# Reshaping a minibinder against CsoR

The target is the copper-sensing transcriptional repressor CsoR.

Target sequence: MTGRATAPQAETTPHPGESCHSHGPDHLCMPEEARRKAARRLAIARGHLESVRKSLEDPDVYCVDVLKQLKAVQGALQGAAGVVLRGHLESHVATAHERGDEQRIVDELMEVFKYT

Starting binder sequence: DSKIKKLLKEILEIFEELYDEMEEEFDELAKLLEEYEENDEDDEEEIYEIEEQSEKINEVWKQIKKRILKKLRKFKKQ

A model of the two together, with the target as the first chain:
Amino acid sequence: MTGRATAPQAETTPHPGESCHSHGPDHLCMPEEARRKAARRLAIARGHLESVRKSLEDPDVYCVDVLKQLKAVQGALQGAAGVVLRGHLESHVATAHERGDEQRIVDELMEVFKYT
Amino acid sequence: DSKIKKLLKEILEIFEELYDEMEEEFDELAKLLEEYEENDEDDEEEIYEIEEQSEKINEVWKQIKKRILKKLRKFKKQ
């Protein structure tokens, strides 16, 4: 069993290449570093959300403190979303020469901001 | 290619101008959250610092979003 970086056994896509372009022009890959960084930021948000959840087990917890900590979770999630969006934008700039429907690209980007 | 590539580069530049600030604010928030979670004392100043840091992240994001949406809307009207 070699530990080689070529895609082990899972990548029989319609585009038989091993690159992120194997998904076709309308389906952009997220760079690995952006994906890993976003996942780490989500883990931070998850950890703090669990801490807030545990604080509610104390019947004397101060509700304003809970609300402030929930806002902190939202801030951490925003940081993760920023990493995802930056990766998406970089992919669009890198593939802009491949030409797509301008309206579709603009509509997609406006749709992205619904989730952030 | 011409118009769309220029638009995408402009949007990325807006993001890049503010991204270093967002990175710094996130790193500080992550540090504050870790310290809070390791200490089981209710420290009102720690909670205040966490809230303030979270608000800085939200404000940077609002600026990014506002500027990018403005460019997208203008491009769509052409």
């Amino acid at each position: 069993m070699t530990g080689r970086a070529t895609a082990p056994q899972a990548e029989t896509t319609p585009h038989p290449g091993e690159s992120c372009h194997s998904h076709g022009p309308d389906h952009l890959c997220m760079p690995e570093e952006a994906r890993r960084k976003a996942a780490r930021r989500l883990a931070i948000a998850r950890g703090h959300l669990e801490s807030v959840r545990k604080s509610l087990e104390d019947p004397d917890v101060y509700c304003v403190d809970v609300l402030k900590q929930l806002k902190a979770v939202q801030g951490a999630l925003q940081g993760a979303a920023g990493v995802v969006l930056r990766g998406h934008l970089e992919s669009h700039v890198a593939t802009a020469h491949e030409r797509g429907d301008e309206q579709r690209i603009v509509d997609e980007l406006m749709e992205v901001f619904k989730y952030t | 290619d011409s118009k769309i590539k220029k638009l995408l580069k402009e949007i990325l530049e807006i993001f890049e101008e503010l991204y270093d600030e967002m990175e710094e604010e996130f790193d500080e928030l992550a540090k504050l959250l870790e310290e809070y979670e390791e200490n089981d004392e209710d420290d009102e100043e720690e909670i205040y610092e966490i809230e303030e840091q979270s608000e800085k992240i939200n404000e940077v994001w609002k600026q990014i979003k506002k500027r990018i949406l403005k460019k997208l809307r203008k491009f769509k009207k052409q």

Nothing here rests on measurement: every structure and every effect on binding is predicted.

## Along the binder's two helices

The first variant is F26H+I68T+K76E. Binder F26, in helix 1, lies against target R41, I44, A76 and G79. In helix 2, I68 touches target F113, and K76 forms a salt bridge with target D107.

With these substitutions, the binder is predicted to bind less readily, so the starting sequence remains the working design. H26 hydrogen-bonds to target R41 and T68 still meets F113, but E76 puts a negative charge beside D107. That repulsion may contribute, as may the more polar side chains at 26 and 68.

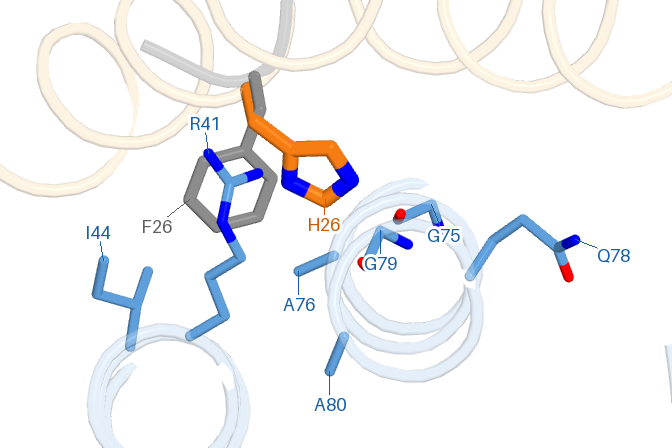
F26H near target R41, I44, A76 and G79, with the old side chain in gray, the new one in orange and target residues in blue. The close-ups each come from a single predicted structure, whose polar contacts are dashed; some don't hold up in repeat predictions, and the text doesn't count them.

Next comes L33Q+E37M+I68V. Binder L33 rests on target H48, E37 hydrogen-bonds to H48 and touches S51, and I68 meets F113.

Grafting these onto the working design leaves its predicted grip about the same, and they are not kept. Q33 hydrogen-bonds to target H48 and the A72 backbone, M37 lies against G47 and H48, and V68 retains the F113 contact. The hydrogen bonds gained at 33 may offset those lost at 37.

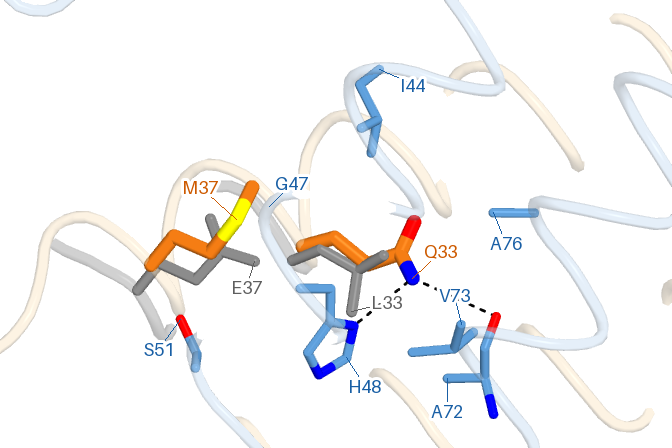
L33Q and E37M beside target G47, H48, S51 and A72.

Y19F+Y36F removes the hydroxyls from two binder tyrosines: Y19, which touches target R86, and Y36, which touches H48 and Q69.

The pair renders the binder stickier in the prediction and joins the working design. F19 reaches target G82 and V83 as well as R86, while F36 keeps the same partners. A plain ring probably suits the nonpolar patch at G82 and V83, although neither substitution is tested alone.

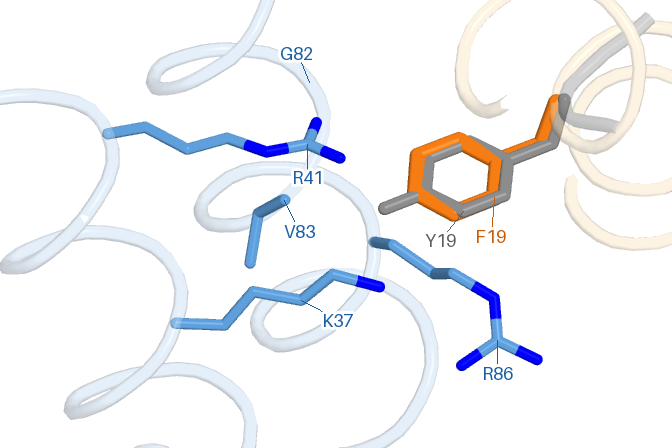
Y19F beside target G82, V83 and R86.

I4Y+E41H alters binder I4, which touches target E102, and E41, a loop residue with no lasting target contact.

With these engineered in, the target is expected to find the binder a looser partner, and both are dropped. Y4 touches target E102 and I105, and H41 only grazes S51. These contacts do not explain the decline.

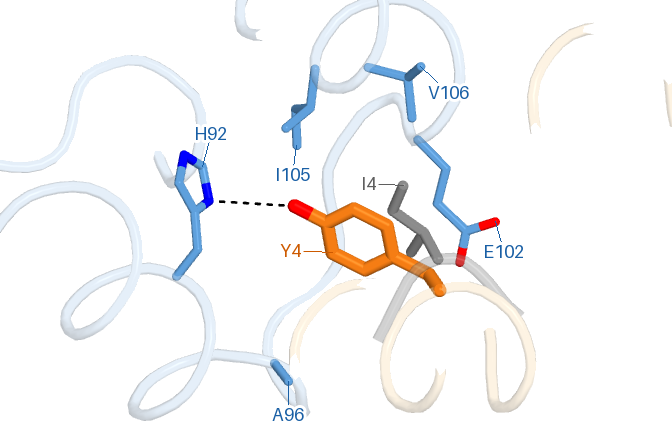
I4Y near target E102, I105 and V106.

F26Y+W61Y exchanges two aromatics. Binder F26 lies against target R41, I44, A76 and G79. Binder W61 covers target Q78, G82, L85 and T116, and hydrogen-bonds to the T116 backbone.

The binder is now predicted to bind more readily, and both substitutions are carried forward. Y26 keeps target R41 and G79, while Y61 keeps Q78 and L85 and hydrogen-bonds to T116. Tyrosine may suit these partly polar surroundings, but both rings touch less of the target than before, so the source of the gain is unclear.

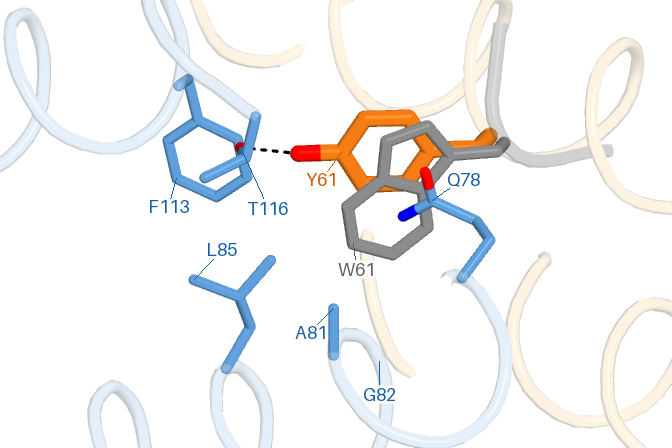
W61Y among target Q78, L85, F113 and T116.

## Around target H48 and the nearby basic patch

In I4V+E23L+E37I, the outgoing I4 touches target E102 and I105, E23 forms salt bridges with target K37 and R41, and binder E37 hydrogen-bonds to target H48.

Adding these greatly loosens the predicted grip, and the working design stands. The variant cannot be placed reliably on the target, so its contacts are unknown. Losing the acid that pairs with target K37 and R41 is a plausible cause, though the other substitutions may share the blame.

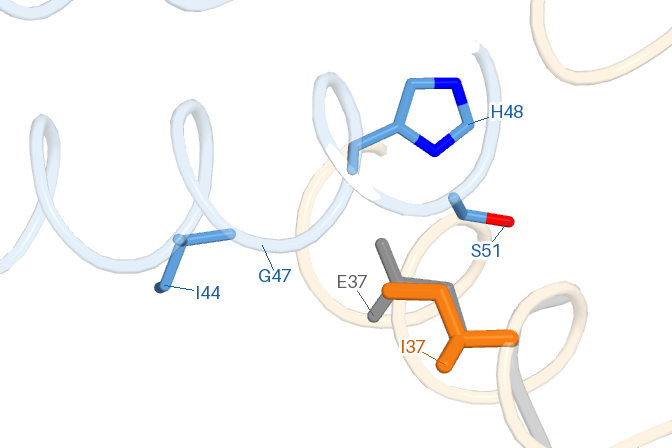
E37I with target I44, G47, H48 and S51.

L7I+E37F+E51P spans both helices. Binder L7 grazes target V106, E37 hydrogen-bonds to H48, and E51 lies along K68 and K71.

The modelled binder comes out less sticky, and the variant is set aside. I7 has no stable contact, F37 meets target G47 and H48, and P51 keeps only K68. Binder F36 and I47 also lose target Q69 and D65, respectively. Proline lacks a backbone hydrogen-bond donor and may distort helix 2.

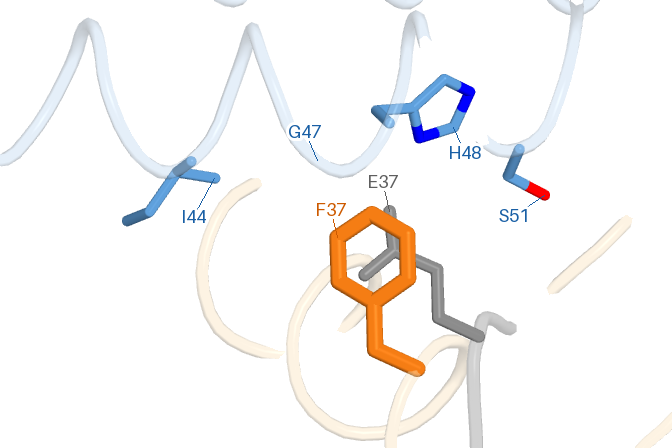
E37F beside target G47, H48 and S51.

K9Y+L33Q+F75N replaces binder residues that rest on target V93, H48 and V106, respectively.

The target is predicted to find this binder a looser partner, so nothing is kept. Q33 again hydrogen-bonds to target H48 and the A72 backbone, but Y9 only brushes A94, and N75 has no steady partner. Since L33Q was tolerated in an earlier combination, the lost packing at 9 and 75 is the likelier cost.

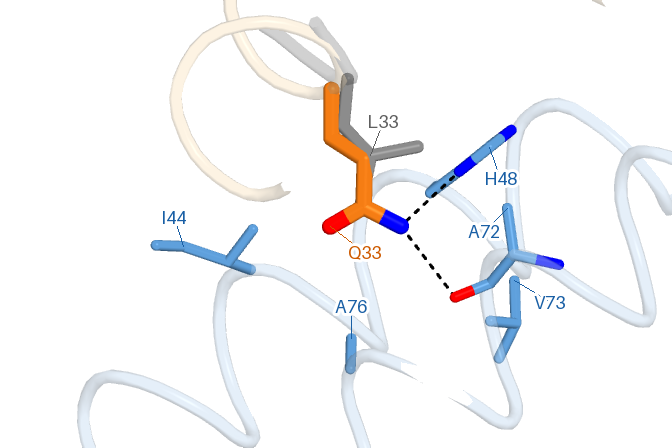
L33Q among target I44, H48 and A72.

Next is K5R+A30E+I50M. Binder K5 touches target A96, the small A30 just reaches I44, and I50 sits against A72.

So modified, the binder is predicted to bind more readily, and it becomes the working design. R5 stays on target A96, E30 forms a salt bridge with R40 while lying against I44, and M50 reaches H48. Binder E37 also gains a hydrogen bond to target S51. The new charge pair and methionine's flexible reach could both help, but their effects cannot be separated.

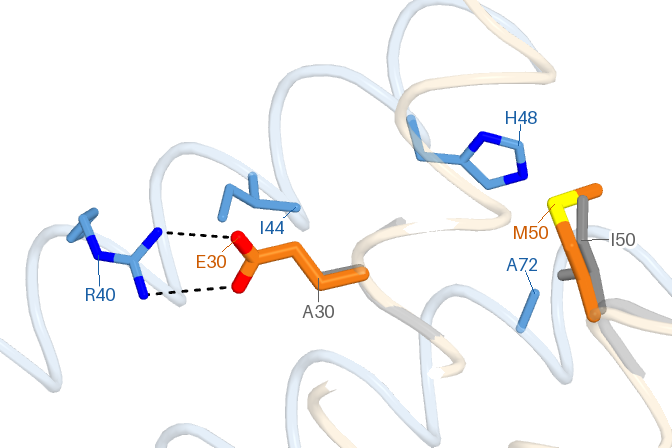
I50M and A30E with target R40, I44, H48 and A72.

E16N+L33Q+E55Q introduces three amides. Binder E16 forms a salt bridge with target R86 but sits near the like-charged E90. Binder L33 touches target H48, and E55 pairs with K71.

Grafting these on leaves the computed grip essentially unchanged, and they are not adopted. N16 and Q33 hydrogen-bond to target R86 and H48, respectively, while Q55 lets go of K71. Relief from the repulsion with E90 may help balance the lost salt bridges.

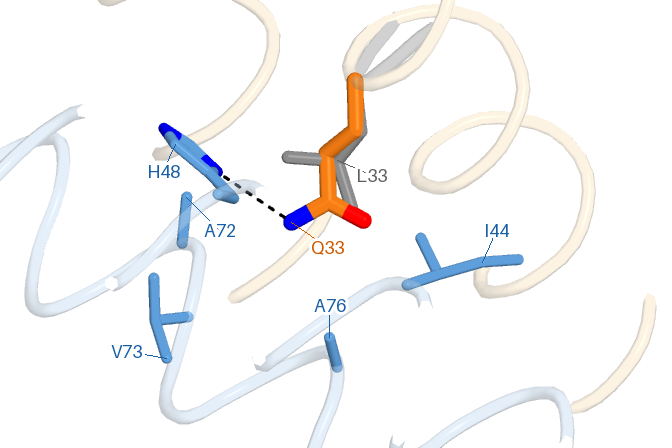
L33Q with target H48 and nearby I44, A72 and A76.

E34I+E44K changes binder E34, which has no steady partner, and E44, which sits against the similarly negative target D65.

The pair makes the modelled binder no more or less sticky, and the working design stays. K44 forms a salt bridge with target D65, while I34 remains out of contact. Turning repulsion into attraction may count for little here because water screens exposed charges.

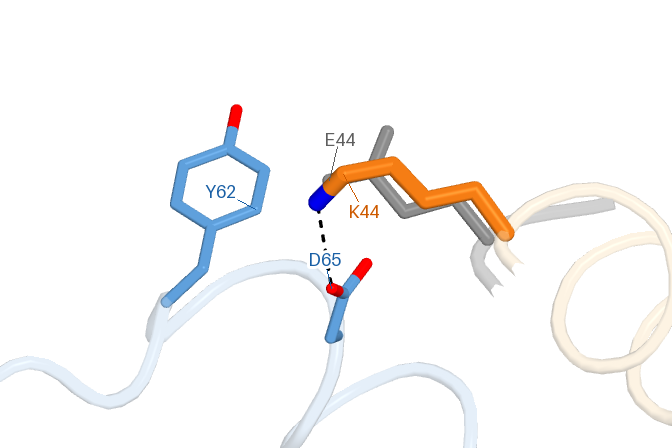
E44K beside target Y62 and D65.

## From target A72 to the C-terminal end

In R5T+L29N, the outgoing binder R5 touches target A96, and L29 covers G75 and A76.

With both built in, the target is expected to find a looser partner, and the variant is dropped. T5 only skims target A96 and H97, and N29 makes glancing contact with A72, G75 and A76. Binder E16 also loses its salt bridge with target R86. A surface of glycine and alanine offers no polar side chains to an amide, so it probably prefers leucine.

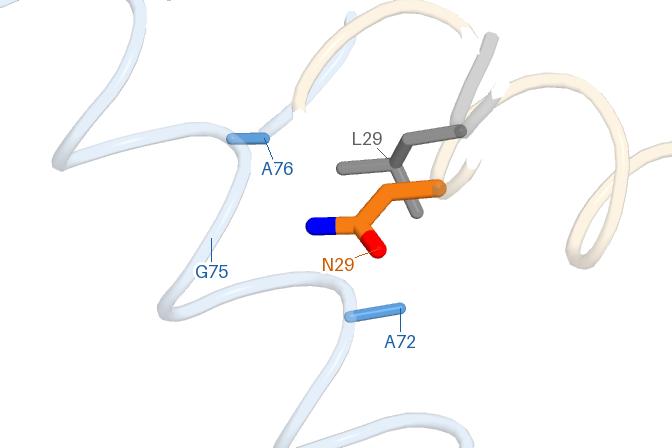
L29N facing target A72, G75 and A76.

M22S+Y61T shrinks two binder side chains. M22 lightly touches target G82, while Y61 lies across Q78, L85 and T116 and hydrogen-bonds to the last.

The binder is now predicted to bind less readily, and neither substitution stays. S22 has no lasting contact, and T61 hydrogen-bonds to target Q78 but loses L85 and T116. Short polar side chains probably leave too much of this surface uncovered.

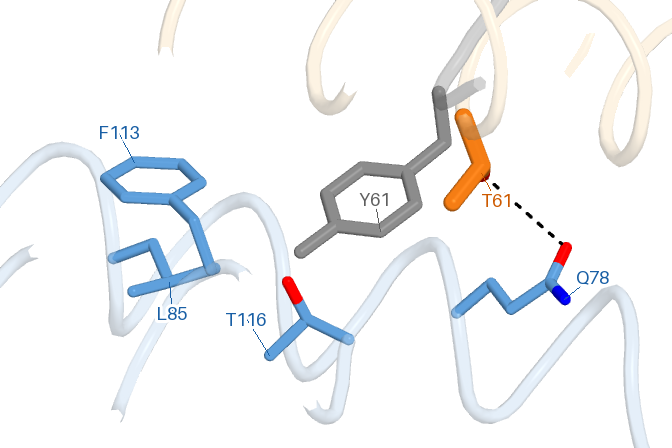
Y61T with target Q78, L85 and T116.

E37Q+F75Y is more conservative. Binder E37 hydrogen-bonds to target H48 and S51, and F75 rests on V106.

Adding the pair leaves the predicted grip much as it was, so the working design is unchanged. Q37 only brushes target G47 and H48, while Y75 keeps V106 and adds a hydrogen bond to E102. Either the gain and loss cancel, or these hydrogen bonds matter little.

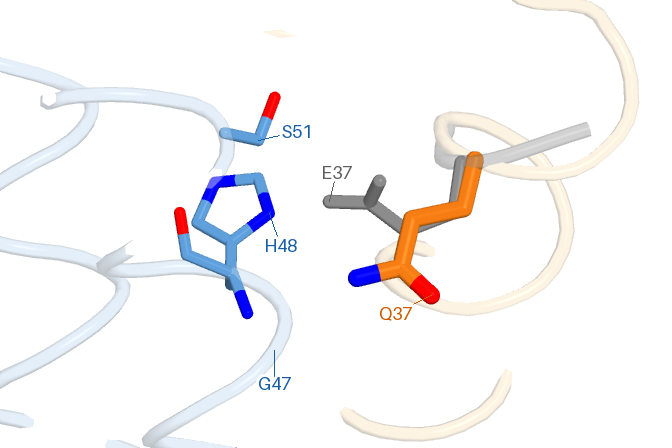
E37Q near target G47, H48 and S51.

L12Q+Y61L replaces binder L12, which touches target E90 and V93, and Y61, which contacts Q78, L85 and T116.

In the prediction, the binder is about as sticky as before, and the variant is not kept. Q12 lies against target L89 and V93, and L61 retains only Q78. New contacts elsewhere, including binder F15 with target F113, may compensate. A ring at 61 appears dispensable, at least in this combination.

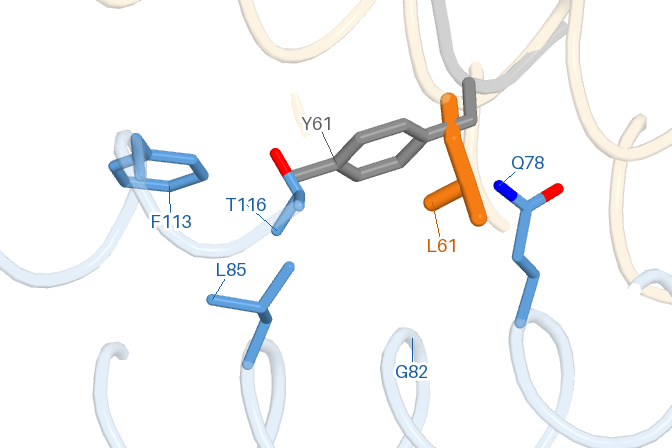
Y61L among target Q78, G82, L85 and T116.

L29S+Y61W shortens binder L29, which covers target G75 and A76, and restores the original tryptophan where Y61 meets Q78, L85 and T116.

The target is predicted to find this binder a far looser partner, and both substitutions are discarded. W61 touches target Q78, G82, L85 and T116, but S29 has no steady contact. Binder Y26 and F36 also lose target G79 and H48, respectively. Since tryptophan still covers its site, lost packing around 29 is the stronger suspect, though the reversal at 61 may add to it.

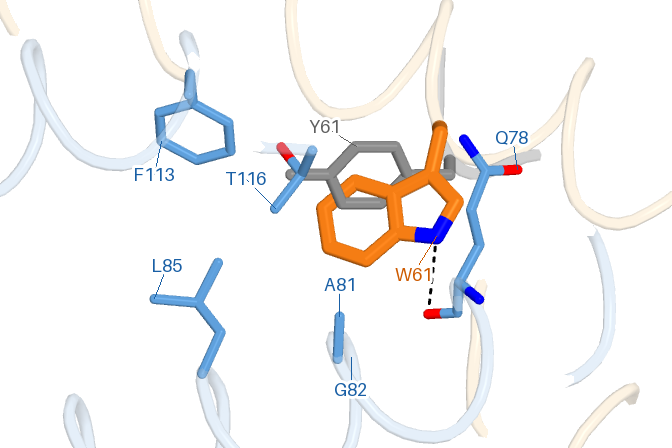
Y61W with target Q78, G82, L85 and T116.

Y48F+R73A acts at the margins, where binder Y48 grazes target K68 and R73 grazes M110.

The binder is predicted to bind as before, and the working design is retained. F48 has no persistent contact, and A73 still only skims target M110. Neither original side chain seems to contribute much.

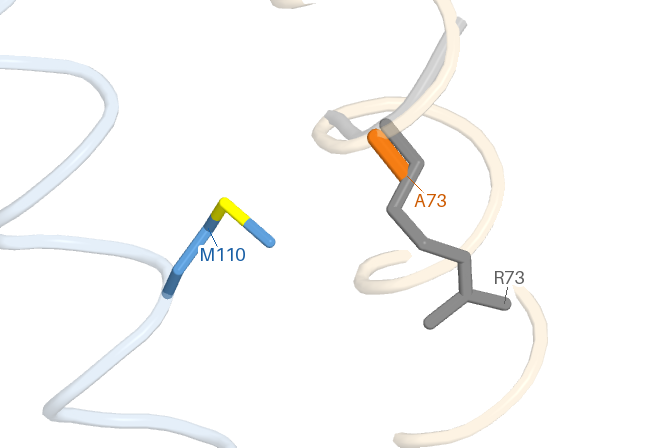
R73A near target M110.

L29K+M50I puts a charge where binder L29 covers target G75 and A76, and returns M50, which touches target H48, to isoleucine.

Grafting these on sharply loosens the predicted grip, and they are rejected. K29 touches target A76 and hydrogen-bonds to the A72 backbone, while I50 only brushes H48 and A72. Binder F36 also loses target H48. Holding lysine against a nonpolar patch without an acidic partner is probably costly, and thinner packing around H48 may compound it.

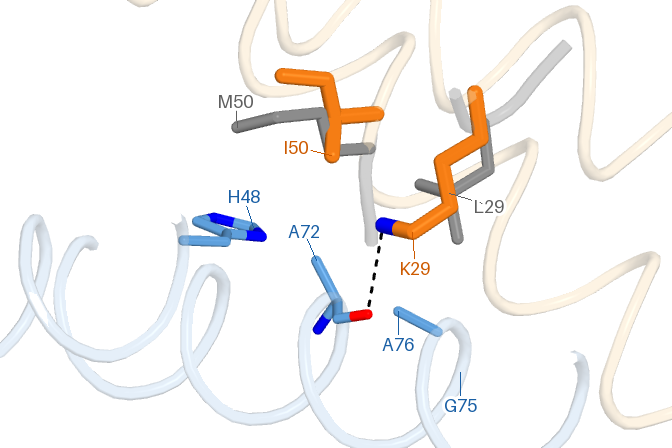
L29K and M50I with target H48, A72, G75 and A76.

## The whole interface

The best design overall carries K5R+Y19F+F26Y+A30E+Y36F+I50M+W61Y. It is predicted to bind far better than the start, and its interface is modelled with confidence.

Final sequence: DSKIRKLLKEILEIFEELFDEMEEEYDELEKLLEEFEENDEDDEEEIYEMEEQSEKINEVYKQIKKRILKKLRKFKKQ

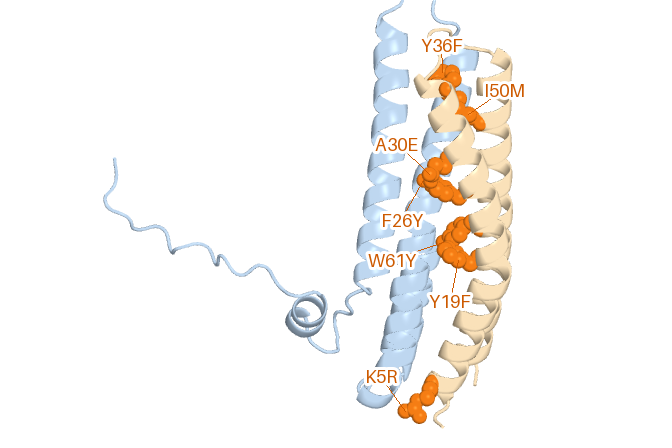
The final complex, with the target in pale blue, the binder in pale orange and side chains that differ from the start as orange spheres.

The predictions favor a binder that lays substantial nonpolar side chains over the target's small residues, though every inference comes from substitutions made in groups. The most consistent case is leucine at binder 29, over target G75 and A76: variants with asparagine, serine or lysine there all fare worse. Binder F15 and F19 cover the area around target G82, while L33, F36 and M50 surround target H48. Tyrosines at binder 26 and 61 are favored together, although leucine at 61 is tolerated in one variant. Binder I68, L69, L72 and F75 extend the nonpolar face across target V106, L109, M110 and F113.

Around that face, the predictions favor acids at binder 23 and 30, facing target K37, R40 and R41, and lysine at binder 76, facing target D107. Charge seems less important at binder 16, 37, 44 and 55, and an extra hydrogen bond or salt bridge is no guarantee of a gain. The changes to avoid appear to be polar residues at binder 29, short polar ones at 61 or 75, loss of the acid at 23, an acid at 76, and proline within helix 2.